User: A tryptophan sits in a loop of this target, near a run of greasy helix and strand residues. How does a nanobody fare against that site? The target is an ester cyclase from Rhizobium meliloti.

Target: MSADAAKAVIRRFYTELFRDLASAEECISPDYVDHNNADAGHGPNVLRSHVAALLHTFPDFTIEIEDILAEGDRVVTRVSGRGTHAGTWMQIEPTGSVIHVKGINIDRVSNGRIVEH

Starting nanobody: QVQLQESGGGLVQAGGSLRLSCAASGNSISLYDLGWYRQAPGKEREFVAGIRWVIAMYADSVKGRFTISRDNAKNTVYLQMNSLKPEDTAVYYCAAARIGKTRLYWGQGTQVTVSS

In silico complex, binder last:
């Protein structure tokens, strides 16, 4: 798979993640593994649980790709996110505060799907 | 079930800094929202800071002075406390809630005393 094709998979994933989870899940292999979270299981069920929890707390959460690079089958993505605290979290009632986050992700893509994070 | 153990408390002069650590065992902290609460004598336990993934939130009284962070490889969450004030004197508790659940698990607490 070309670097451009791998980047396209990752762009679709982050574009859809908080907008259309079913579309984002199509980008994830059934065999997807996050090795740092061995207890979390496999595939898109881990993702679904985490996105649901995030959107419960920050219903308007969005993410943007700031930079995207590829080498071989690995894609590095720099992202930024924003949301408003509008749901209860750790027994804290909604505050209305706006949060901003930044992150760098490294993903491996195989056969048109994300297989490793 | 996760088990939590705080460390790093102590006596510090106003304007000083301390770093609290909360070591987790029994489960990976990646499965949890993590936070710090504090309780001063005669007061109710109050939220200080919390973190989910890389998203951090803070009580207004500590914004700009305290920073929560996590190290998943060490299964540890931290609270960096700068520009400490006597009002920050309290027992600080680490707390965890499994993502998607409401139950909080608590550490034993660590005393922070800020003298003028």

Reply: That residue is the target's Trp89, which the binder meets with CDR1 and CDR2. All structures and outcomes here come from computation, and none from measurement. Numbering is sequential along each chain, not an antibody scheme.

User: The first trial is D33H, in CDR1. What happens?

Reply: It comes out behind the start in the prediction. The binder's Asp33 hydrogen-bonds to the target's Trp89 and rests against Trp89 and Met90. With histidine, no reliable pose emerges, perhaps because a small carboxylate better suits the indole NH.

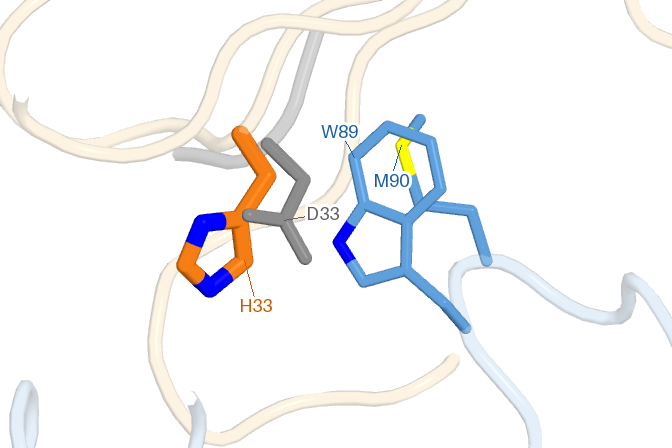
D33H beside the target's Trp89 and Met90, with the old side chain gray, the new one orange and target residues blue. Dashes in these pictures mark polar contacts in a single prediction; the description keeps to bonds found in a majority of the models.

User: And S28E, also in CDR1?

Reply: The prediction is essentially unchanged. Serine and glutamate both merely graze the target's Asp39, so the start remains the running best.

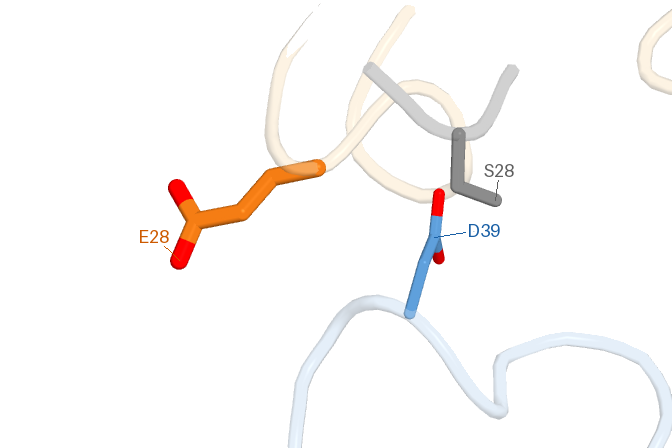
S28E near the target's Asp39, with the old binder laid onto the new pose.

User: What about I55S, in CDR2?

Reply: Predicted affinity falls. The binder's Ile55 nestles against the target's Phe58, Ile99 and Val101, while the serine variant has no dependable pose. A small hydroxyl is probably a poor match for that oily patch.

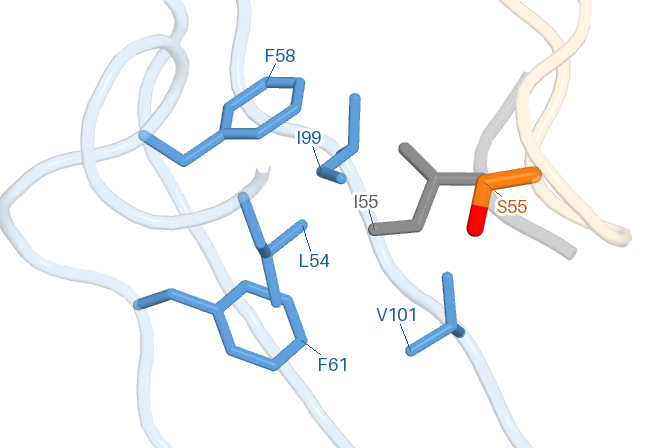
I55S among the target's Leu54, Phe58, Phe61, Ile99 and Val101.

User: Next door, V54I?

Reply: This outperforms the start in silico and becomes the running best. Valine touches the target's Val101, whereas the longer isoleucine reaches its Leu54 and Phe61. The binder's Trp53 also gains the target's Phe18, Leu47 and Val51, suggesting that CDR2 seats better.

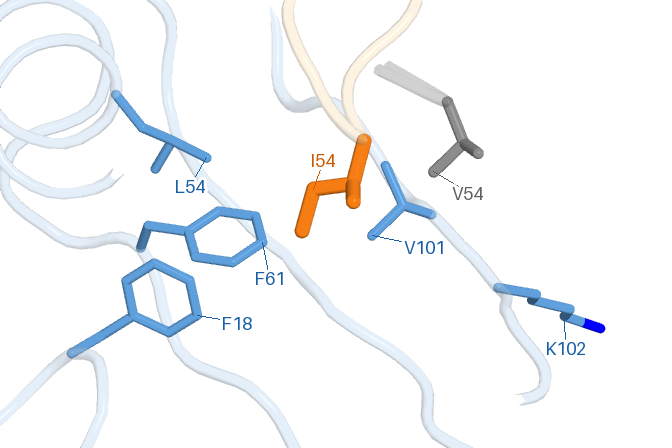
V54I with the target's Phe18, Leu54, Phe61 and Val101.

User: How do L34T in CDR1 and M57P in CDR2 do together?

Reply: The pair is predicted to bind more weakly than the running best. Binder position 34 only brushes the target's Met90 either way. The binder's Met57 spans the target's Phe58, His85 and Trp89, but proline keeps only Trp89. That loss is a plausible cause, though neither edit is tested alone.

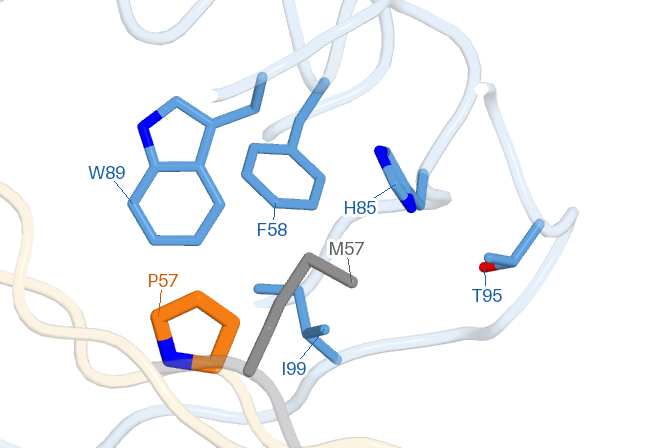
M57P with the target's Phe58, His85 and Trp89.

User: Back in CDR1, S28M?

Reply: It underperforms in silico. Serine has no stable contact, and methionine finds the target's Ala40. However, the binder's Ile54 loses the target's Leu54 and Phe61, so gains at the rim may come at the center's expense.

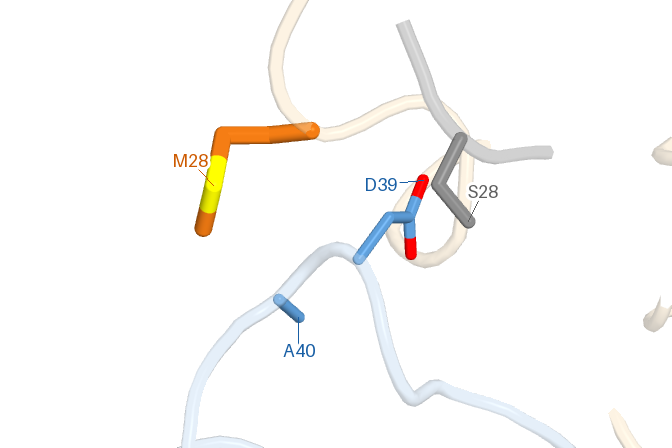
S28M near the target's Asp39 and Ala40, with the old binder laid onto the new pose.

User: What does I55V do?

Reply: Predicted affinity rises sharply, making this the running best. Valine keeps all of isoleucine's current target partners: Leu54, Phe58, Phe61, Ile99 and Val101. The binder's Arg52 also gains the target's Leu54. A smaller hydrophobe may fit more comfortably, but the contacts hardly explain so large a gain.

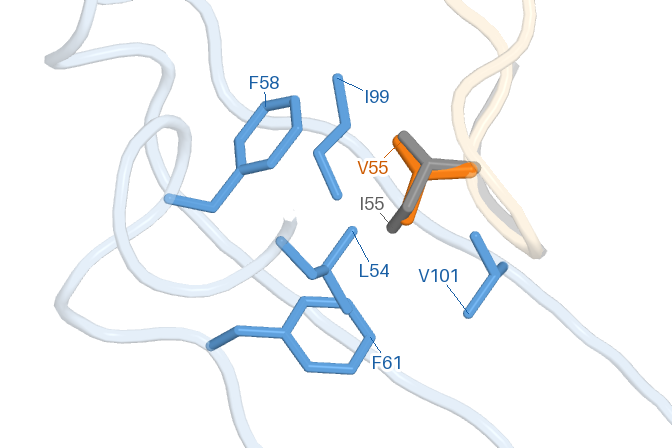
I55V among the target's Leu54, Phe58, Phe61, Ile99 and Val101.

User: And D33L with W53T?

Reply: They come out far behind in the prediction, with no trustworthy pose. The binder gives up both Asp33's hydrogen bond to the target's Trp89 and the Trp53 ring, which lies against the target's Phe18, Leu47, His50, Val51 and Leu54. Either loss could matter.

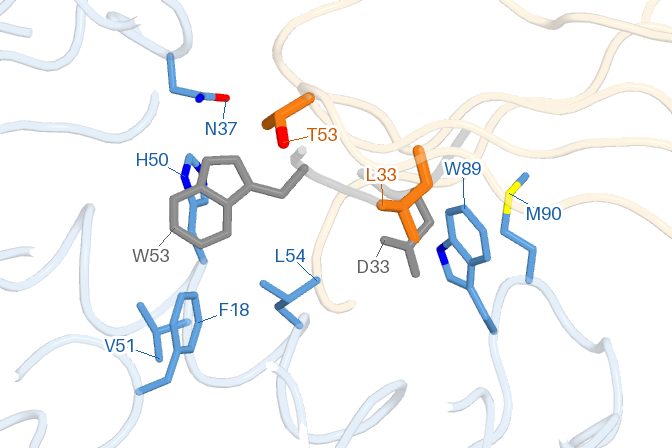
W53T and D33L with the target's Phe18, His50, Val51, Leu54, Trp89 and Met90.

User: How about G35I in CDR1 with L104F in CDR3?

Reply: The prediction stays about level, so neither is kept. Isoleucine presses on the target's Met90, which glycine scarcely reaches, and phenylalanine keeps leucine's contacts with the target's Met90 and Gln91. Elsewhere, hydrogen bonds appear and some packing disappears.

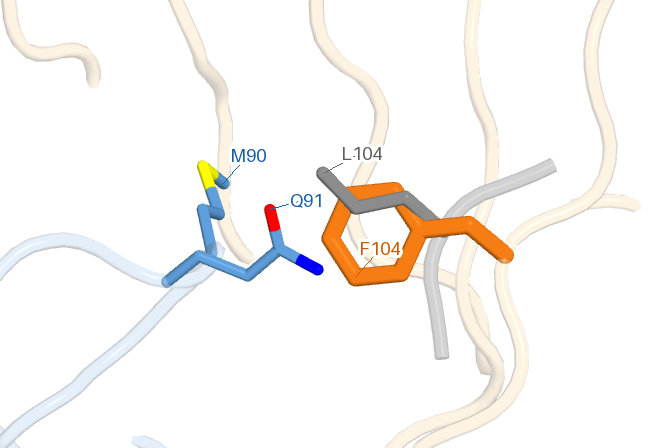
L104F against the target's Met90 and Gln91.

User: What happens with D33W?

Reply: It is computed to be strongly unfavorable, and no pose is convincing. A bulky indole cannot accept the hydrogen bond from the target's Trp89 as aspartate does, and it may crowd that loop.

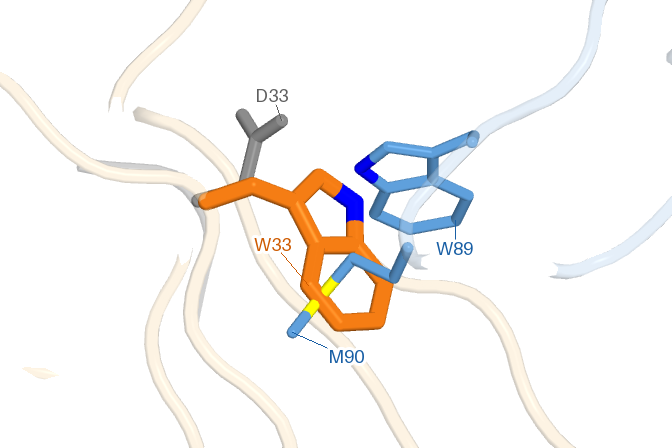
D33W by the target's Trp89 and Met90, with the variant laid onto the earlier design's pose.

User: And G50F, in CDR2?

Reply: Predicted affinity drops. Glycine hardly meets the target's Trp89, while phenylalanine contacts its Trp89, Met90 and Ile92. Yet the binder's Arg52 and Ile54 lose the target's Leu54, and the binder's Met57 loses the target's Phe58. The added side chain seems to prop CDR2 away.

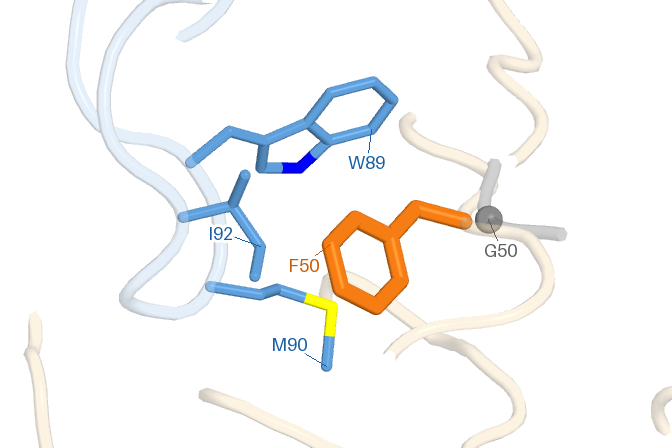
G50F against the target's Trp89, Met90 and Ile92.

User: What about D33L by itself?

Reply: It underperforms badly in silico. Leucine still leans on the target's Trp89 and Met90 but makes no hydrogen bond, and the binder's Arg52 loses its bond to the target's Thr57. Packing alone apparently cannot replace aspartate.

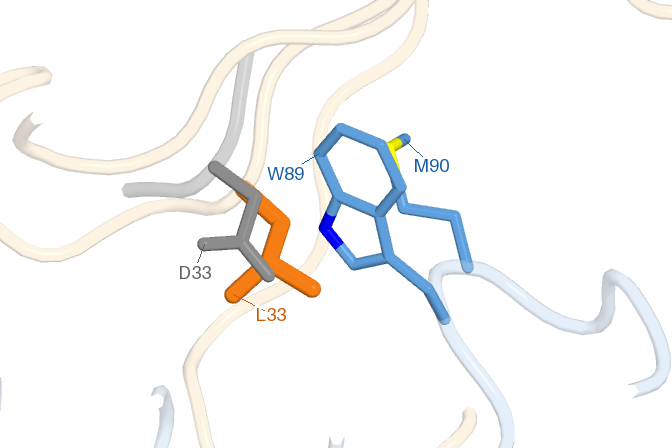
D33L beside the target's Trp89 and Met90.

User: S28M with R52Q, in CDR2?

Reply: This pair is predicted to bind more tightly, and both edits enter the running best. Glutamine keeps arginine's hydrogen bonds to the target's Thr57 and Ala53 backbone, and trades packing against Ala53 for Thr57. The binder's Met28, like serine, only skims the target's Asp39, but the binder's Ile29 and Ser30 gain hydrogen bonds to it. S28M alone comes out behind on an earlier design, which points toward the glutamine without proving it.

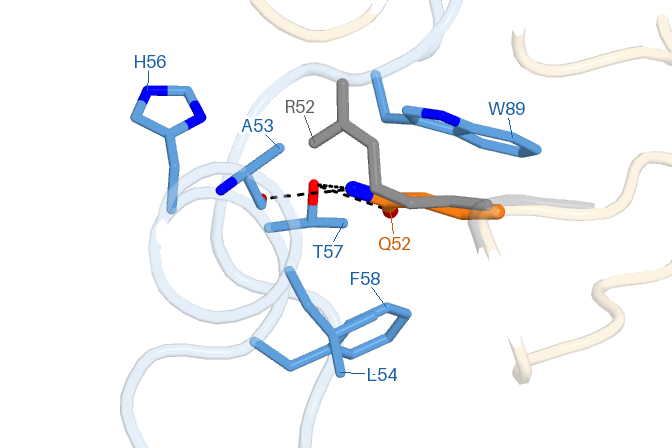
R52Q with the target's Ala53, Leu54, Thr57 and Trp89.

User: What does G35F do?

Reply: Predicted affinity falls steeply. The ring reaches the target's Trp89 and Met90, where glycine makes almost no contact, but the binder's Ile29 and Ser30 lose their bonds to the target's Asp39. Since isoleucine is tolerated here alongside L104F, the ring is probably too large.

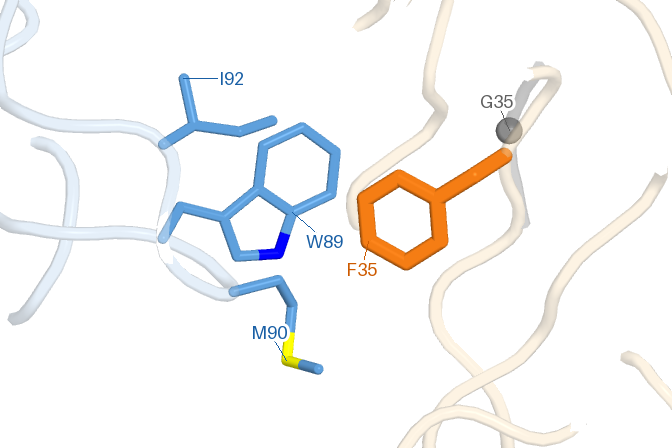
G35F against the target's Trp89, Met90 and Ile92.

User: And I99V, in the binder's CDR3?

Reply: It makes no real difference to the prediction and is not kept. Isoleucine touches the target's Ser49 and His50, and valine only Ser49, so that His50 contact looks dispensable.

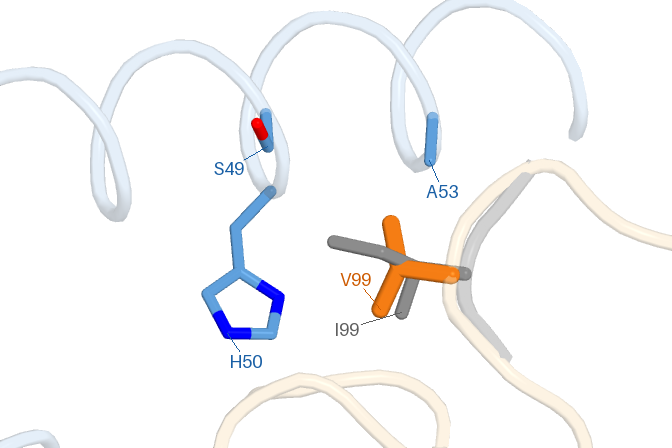
I99V near the target's Ser49, His50 and Ala53.

User: How do G50D and W53F fare?

Reply: Together they are computed to be very unfavorable. Aspartate puts a charge against the target's Trp89 and Met90, where glycine leaves room. Phenylalanine retains tryptophan's contacts with the target's Phe18, Leu47 and His50 but misses Val51 and Leu54. Crowding, charge or the smaller ring could be responsible.

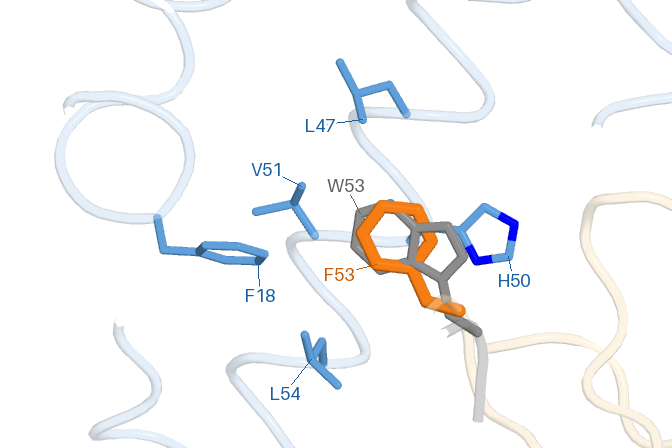
W53F with the target's Phe18, Leu47, His50, Val51 and Leu54.

User: What about S30T with D33H, both in CDR1?

Reply: They come out behind in the prediction. Threonine keeps serine's side-chain bond to the target's Asp39 but loses the backbone one. Histidine touches the target's Trp89 and Met90 without aspartate's hydrogen bond. D33H also underperforms alone, making it the likelier cause.

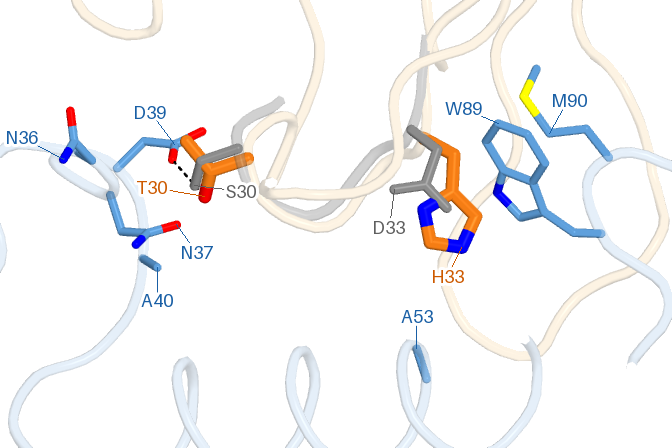
S30T and D33H with the target's Asn37, Asp39, Trp89 and Met90.

User: And Q52Y with V55L?

Reply: This variant is predicted to bind much more weakly. Tyrosine bonds to the target's backbone at His50 and Leu54, replacing glutamine's bonds to Ala53 and Thr57. Leucine touches the same target residues as valine. Both add bulk and may overfill the site, but their effects cannot be separated.

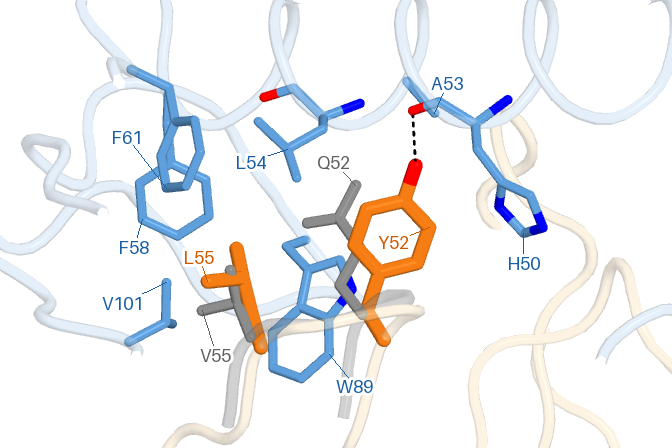
Q52Y and V55L with the target's His50, Ala53, Leu54, Phe58, Phe61 and Trp89.

User: Which design is best overall?

Reply: The one carrying S28M, R52Q, V54I and I55V. It comes out far ahead of the start in the prediction, with a confidently modelled interface.

Final design: QVQLQESGGGLVQAGGSLRLSCAASGNMISLYDLGWYRQAPGKEREFVAGIQWIVAMYADSVKGRFTISRDNAKNTVYLQMNSLKPEDTAVYYCAAARIGKTRLYWGQGTQVTVSS

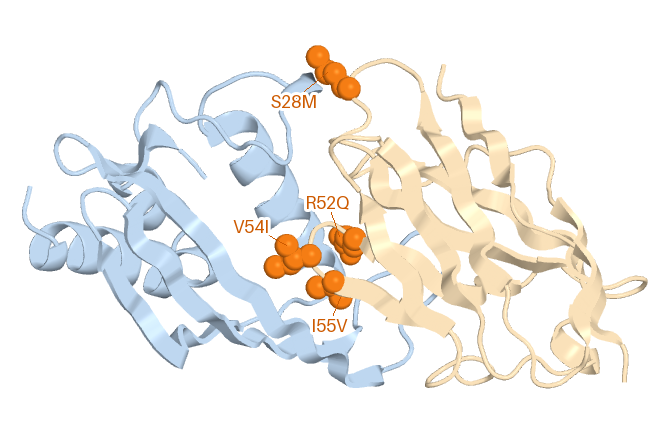
The final complex, with the target pale blue, the binder pale orange and side chains that differ from the start as orange spheres.

User: So what does this target want from a binder?

Reply: The predictions favor Asp33 on the binder, hydrogen-bonded to the target's Trp89, and a fitted hydrophobic CDR2. There, isoleucine at binder position 54 meets the target's Leu54 and Phe61, and valine at 55 sits among its Phe58, Phe61, Ile99 and Val101. The binder's Trp53 and Met57 also seem worth keeping for their broad packing, though each is replaced only in a pair.

Around that core, the best design uses glutamine at binder position 52 to bond with the target's Thr57 and Ala53 backbone, and binder residues 29 and 30 to bond with the target's Asp39.

The predictions disfavor histidine, leucine or tryptophan at binder position 33, serine at 55, and phenylalanine in place of the glycines at 35 and 50. Extra contact with the target's Trp89 loop appears not to pay when it disturbs the rest of the interface.